The site posed a problem of covering grease on a curved surface: a helix of the phage gp6-like head-tail connector protein displayed leucines among glutamates and glutamines, then ran out into a loop. A binder had to bury the nonpolar side chains while leaving their polar neighbours either water or a partner.

Target sequence: MEETKQFHPLLAVFKERMKIFHDAEDGNLSRMLTSSEKAILDLTGAFDLSDSRTEELVLERARYLYNDQVEFFFTNFQGELLELSLQNHPIGGKEC

Starting design, an 87-residue helical minibinder: GAIRHLRRILRILERMLREPYSEEVQRILRKMIRLVRRVIRELERLRRRRRRTRRDRRRERRMLRRVYRRLYRFFARLKRALRRERS

Every structure and binding effect described here was computed, not measured. Each step was built on the best design so far, called the reference, and compared with it.

## Step 1: R15G

Binder R15, in helix 1, had no lasting contact with the target. R15G versus the reference: predicted binding far worse. No reliable pose emerged. Lost contacts could not explain this; glycine may have destabilized the helix.

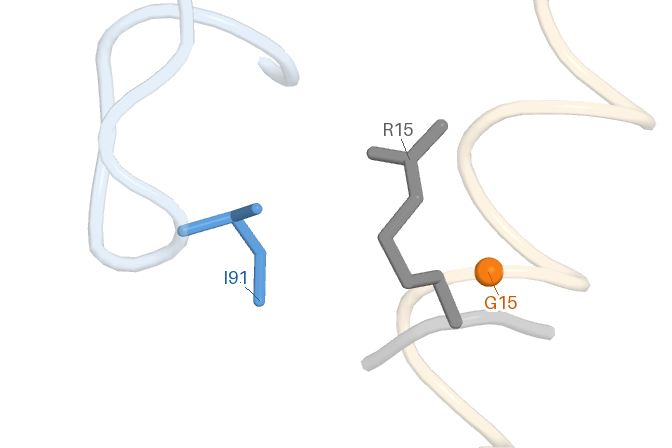
R15G near target I91, with the old side chain gray, the new residue orange and the target blue. In every panel, a dashed line is a polar contact in that particular model; the text counts only contacts that most of the models share.

## Step 2: I9R+I12S+Y72M

The binder was altered at I9, which had touched target L82, E83 and L86; at I12, against target L86 and Q87; and at Y72 in helix 3, against target F74, Q78 and L82. Its predicted grip was greatly loosened, and the complex could not be placed with confidence. Polar replacements probably spoiled the nonpolar face, though no change was isolated.

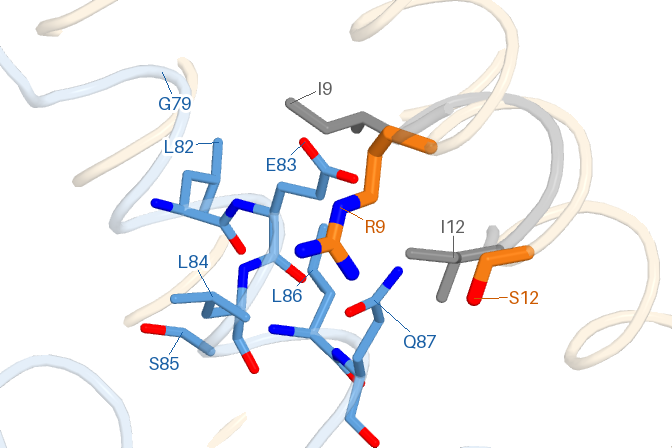
I9R and I12S laid onto the earlier pose, near target L82, E83, L86 and Q87.

## Step 3: F75W

Next came F75W, in helix 3, where phenylalanine had rested against target L82, S85, L86 and H89. It helped predicted binding and was carried forward. Tryptophan kept those partners and added a hydrogen bond to target S85. The indole likely suited this spot by combining a broad nonpolar face with an NH donor.

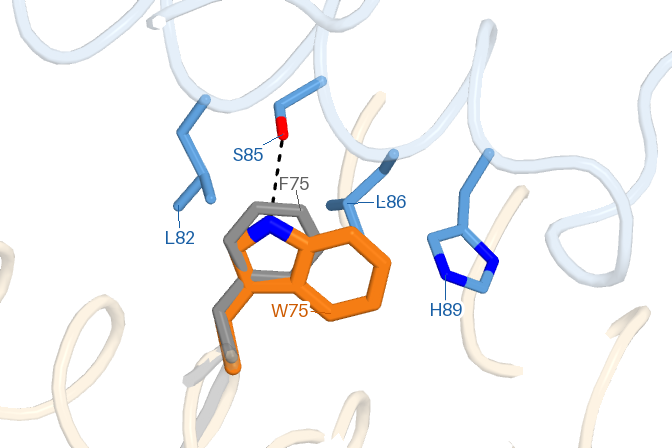
F75W among target L82, S85, L86 and H89.

## Step 4: I12L+R15M+M16T

In the reference, binder I12 met target L86 and Q87, R15 hydrogen-bonded to the target's G93 backbone, and M16 touched target G92. The variant's modelled interaction lost much of its strength. In a different pose, L12 met target L43, F74, L81 and L82, M15 touched target F74, and T16 bonded to target Q78. Together the changes apparently cost helix 1 its seat near the target's loop.

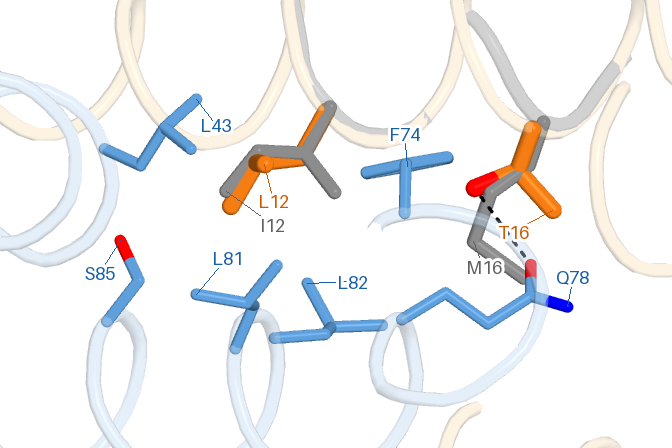
I12L and M16T near target F74, Q78, L81 and L82, with the old binder laid onto the new pose.

## Step 5: R8L+L64K+L82A

Binder R8 had formed a salt bridge with target E83, L64 had grazed target Q78, and the binder's own L82 had touched target H89 and I91. The mutant was expected to bind far less avidly than the reference. Its placement was uncertain. Losing the charge pair, the loop packing or both could have been responsible.

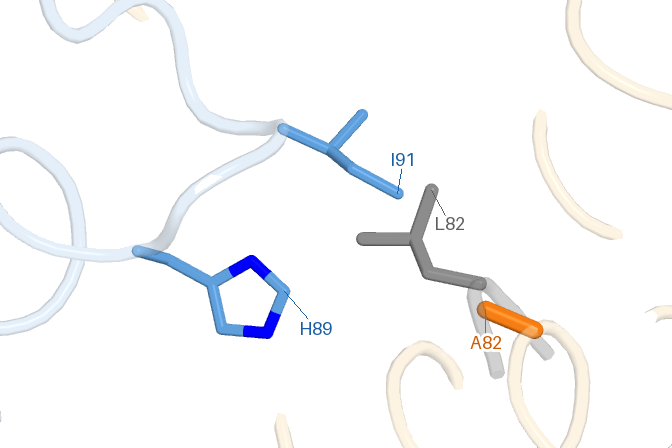
Binder L82A laid onto the earlier pose, beside target H89 and I91.

## Step 6: W75Y

Binder W75 had covered target L82, S85, L86 and H89, with a hydrogen bond to the serine. For the W75Y variant, predicted affinity fell steeply. The pose shifted, tyrosine reached only the leucines, and binder H5 left target G79. The phenol seemed a poor geometric substitute for the indole.

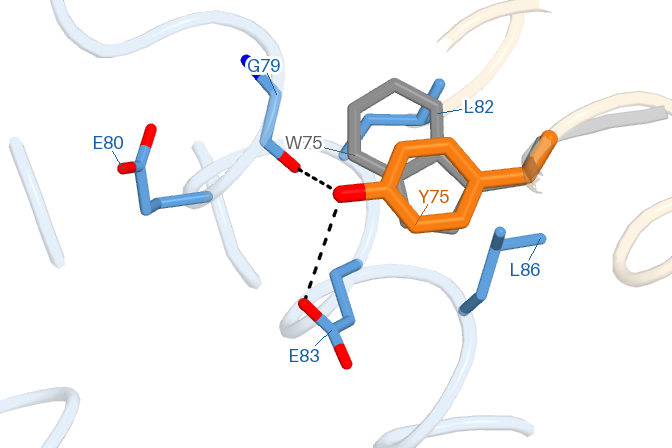
W75Y near target L82 and L86, with the old binder laid onto the new pose.

## Step 7: R65N+Y72W

In helix 3, binder R65 had touched target T75, while Y72 lay against target F74, Q78 and L82 and bonded to the backbone of the latter two. R65N+Y72W versus the reference: predicted binding better, both changes kept. N65 hydrogen-bonded to target Q78, and W72 covered target F74, L81 and L82. Either the new polar pairing or the wider nonpolar cover may have supplied the gain.

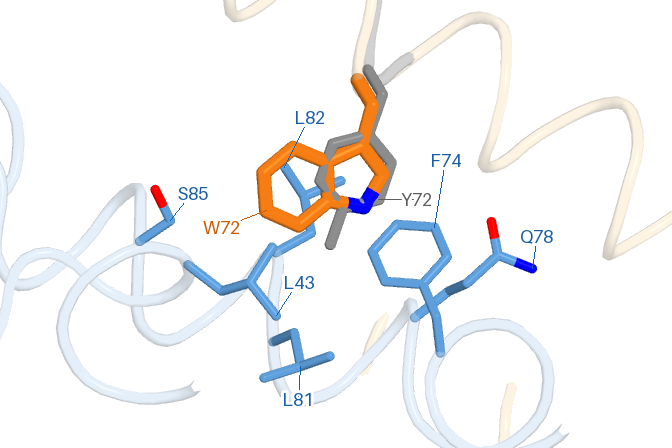
Y72W near target F74, Q78, L81 and L82.

## Step 8: W75Y+R84A

The binder was altered at W75, still against target L82, S85, L86 and H89, and at R84, a helix 3 residue without a regular partner. Its computed grip was loosened. Y75 bonded to the side chain and backbone of target S85 but missed H89, and binder Y21 lost target I91. A84 stayed unengaged. Reduced contact with the loop was a plausible cause.

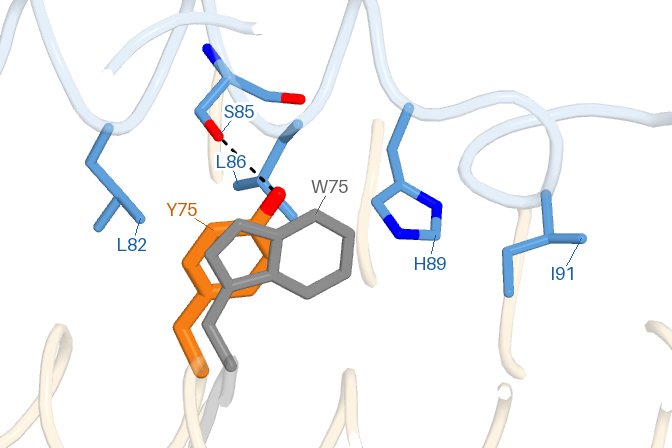
W75Y with target L82, S85, L86, H89 and I91.

## Step 9: W75Y

W75Y then came alone on the same reference, replacing the indole that spanned target L82 to H89. It hurt predicted binding, so R84A was not needed for a loss. Tyrosine again bonded to target S85 and gave up H89. Extra hydrogen bonding apparently did not repay the lost ring contact.

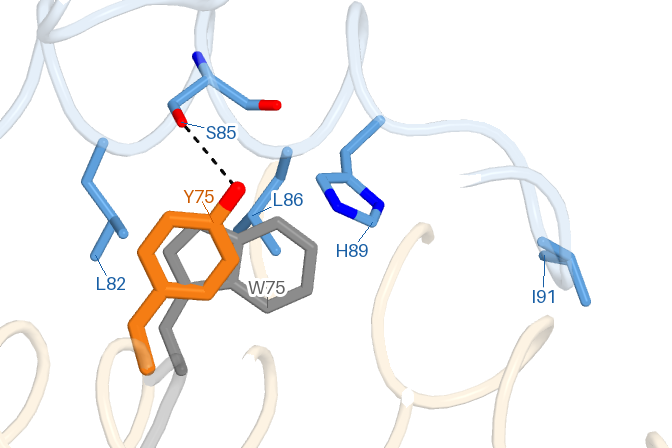
W75Y alone, near target S85, L86 and H89.

## Step 10: E19M

Binder E19 sat in a loop with no persistent target partner. The E19M variant's modelled interaction kept roughly the strength of the reference, and the change was not adopted. Methionine found no partner either, which probably explained the indifference, although binder Y21 gained a hydrogen bond to the target's I91 backbone.

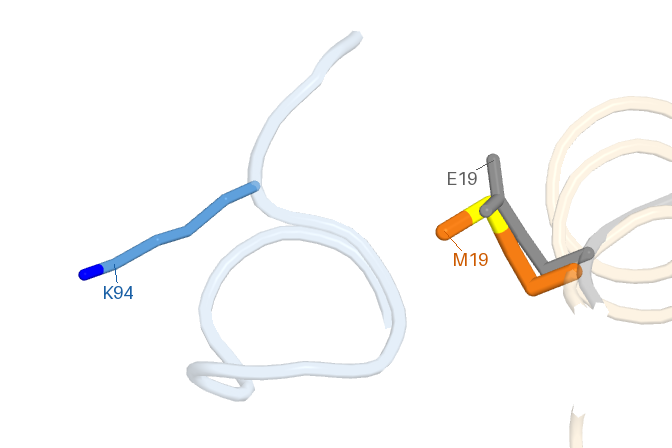
E19M with target K94.

## Step 11: L71I

Binder L71, in helix 3, had leaned on target L82. The L71I mutant was expected to bind less avidly. Isoleucine kept that contact; elsewhere, binder N65 gained target T75 and binder I12 lost target Q87. The contacts gave no clear explanation, but branching close to the backbone may have disturbed the helix or its packing.

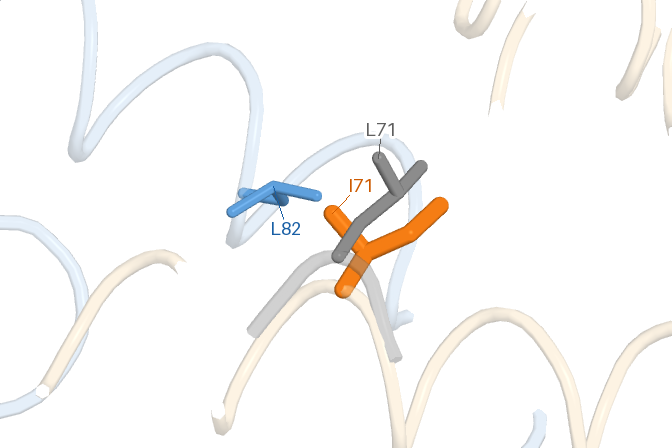
L71I beside target L82.

## Step 12: H5T+R15Y+R86M

In helix 1, binder H5 had touched target G79 and E80 and bonded to E83, while R15 brushed target I91 and K94. Binder R86, ending helix 3, had no stable partner. For this variant, predicted affinity rose, and it became the reference. T5 retained only target G79, Y15 made no lasting contact, and M86 met target I91; binder N65 lost its bond to target Q78. Nonpolar cover for the loop may have helped, but the contributions were not separated.

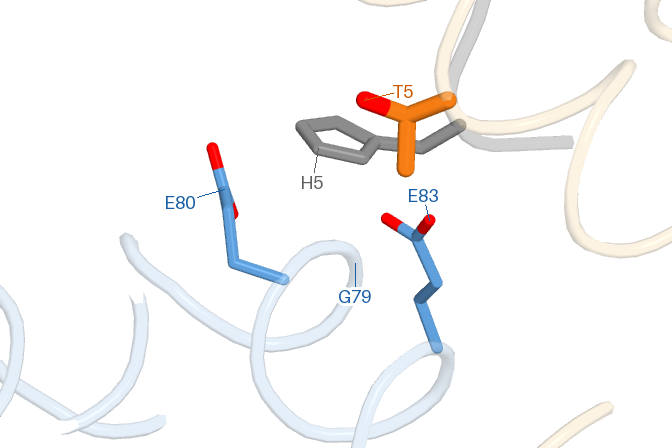
H5T near target G79, E80 and E83.

## Step 13: Y15S+Y68H

Binder Y15 had been unengaged, whereas Y68, in helix 3, lay across target Q78, G79 and L82. Y15S+Y68H versus the reference: predicted binding worse. S15 remained free, and H68 no longer reached target L82. The smaller, more polar ring probably shielded that leucine less well, though serine could also have weakened helix 1.

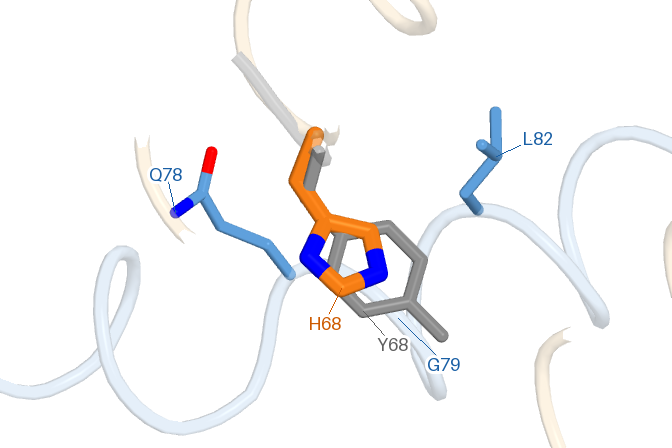
Y68H with target Q78, G79 and L82.

## Step 14: W72L

The binder was altered by W72L, removing a ring that covered target F74, L81 and L82 and bonded to the Q78 backbone. Its predicted grip was severely loosened, leaving no trustworthy pose. Leucine was presumably too small for the patch, and its side chain offered no hydrogen-bond donor.

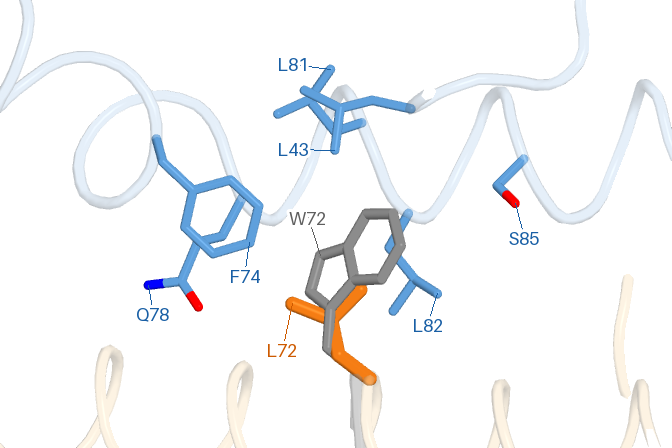
W72L near target F74, Q78, L81 and L82.

## Step 15: I12L+Y68N+R69E

This step concerned binder I12, against target L86 and Q87; Y68, across target Q78, G79 and L82; and R69, hydrogen-bonded to target T75. The combination badly hurt predicted binding. L12 kept its partners, N68 touched only target Q78, and E69 made a backbone hydrogen bond with that glutamine. Uncovering target L82 was again a suspect, although the charge reversal or the reshaped residue 12 may have contributed.

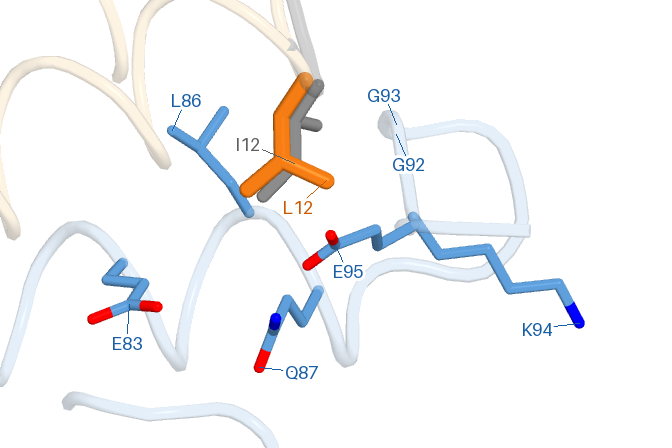
I12L near target E83, L86 and Q87.

## Step 16: L71K

Binder L71 still rested on target L82. The L71K variant's modelled interaction lost a great deal of strength, and no dependable pose was found. A charged amine was likely costly to bury against leucine. Taken with L71I, this suggested that both shape and nonpolar character mattered here.

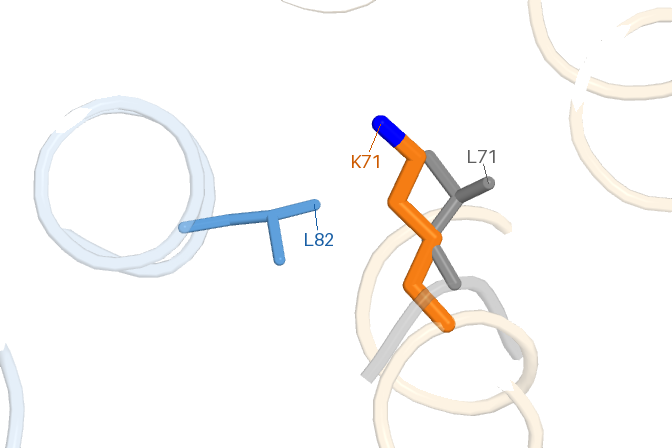
L71K laid onto the earlier pose, beside target L82.

## Step 17: R8N+N65Y

Binder R8 had paired with target E83, and N65 had only skimmed target T75 and Q78. The mutant was expected to bind far less avidly, and its position on the target was unresolved. Short, neutral asparagine could not replace the salt bridge, a likely cost, but the bulky tyrosine might also have interfered.

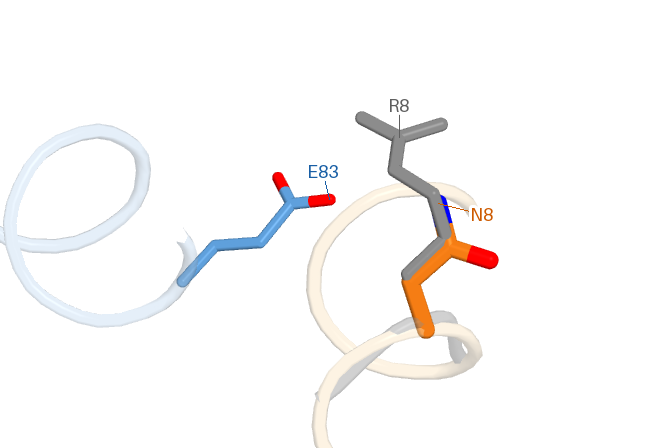
R8N laid onto the earlier pose, beside target E83.

## Step 18: L82Y

The binder's L82, late in helix 3, had touched target I91. For the L82Y variant, predicted affinity rose, and the change was kept. Tyrosine spread over target H89, P90 and I91; binder W75 also reached I91, and N65 regained its bond to target Q78. A flat aromatic ring probably suited the loop's histidine and proline.

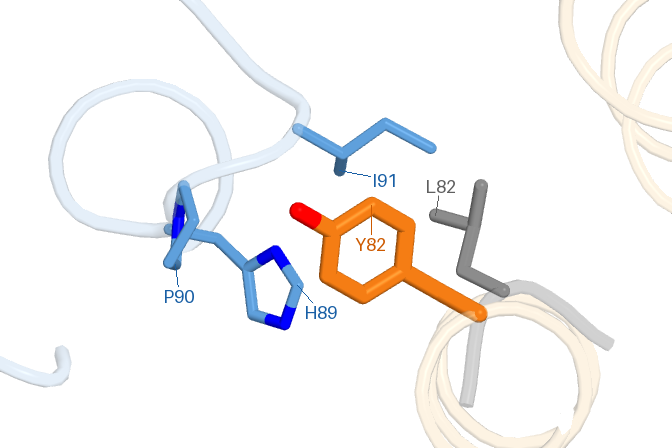
Binder L82Y with target H89, P90 and I91.

## The resulting design

The best design carried H5T+R15Y+R65N+Y72W+F75W+L82Y+R86M. It was predicted to bind far better than the start, with a confidently modelled interface.

Final sequence: GAIRTLRRILRILEYMLREPYSEEVQRILRKMIRLVRRVIRELERLRRRRRRTRRDRRRERRMLNRVYRRLWRFWARLKRAYRREMS

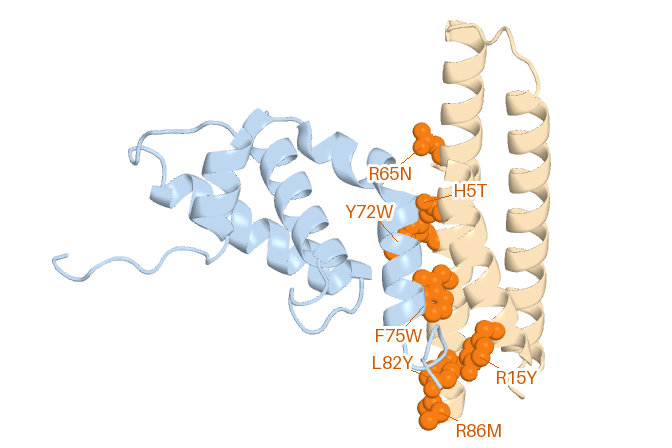
The final complex, with the target pale blue, the binder pale orange and side chains differing from the start as orange spheres.

## What the target wanted

The predictions favored a continuous nonpolar face over target L82 and L86, built from binder I9, I12, L13 and L71 alongside large aromatic rings. They preferred tryptophan at binder 72, covering target F74 and L81, and at 75, bonding to target S85 while reaching H89. Tyrosine suited binder 82 against the target's loop, where binder M16, Y21, L78 and K79 also made contact. Binder Y68 and the salt bridge from R8 to target E83 appeared worth keeping, though neither was changed alone.

The predictions disfavored glycine at binder 15, isoleucine or lysine at 71, leucine at 72 and tyrosine at 75. Hydrogen bonds seemed to pay when added to close packing, and not when traded for it.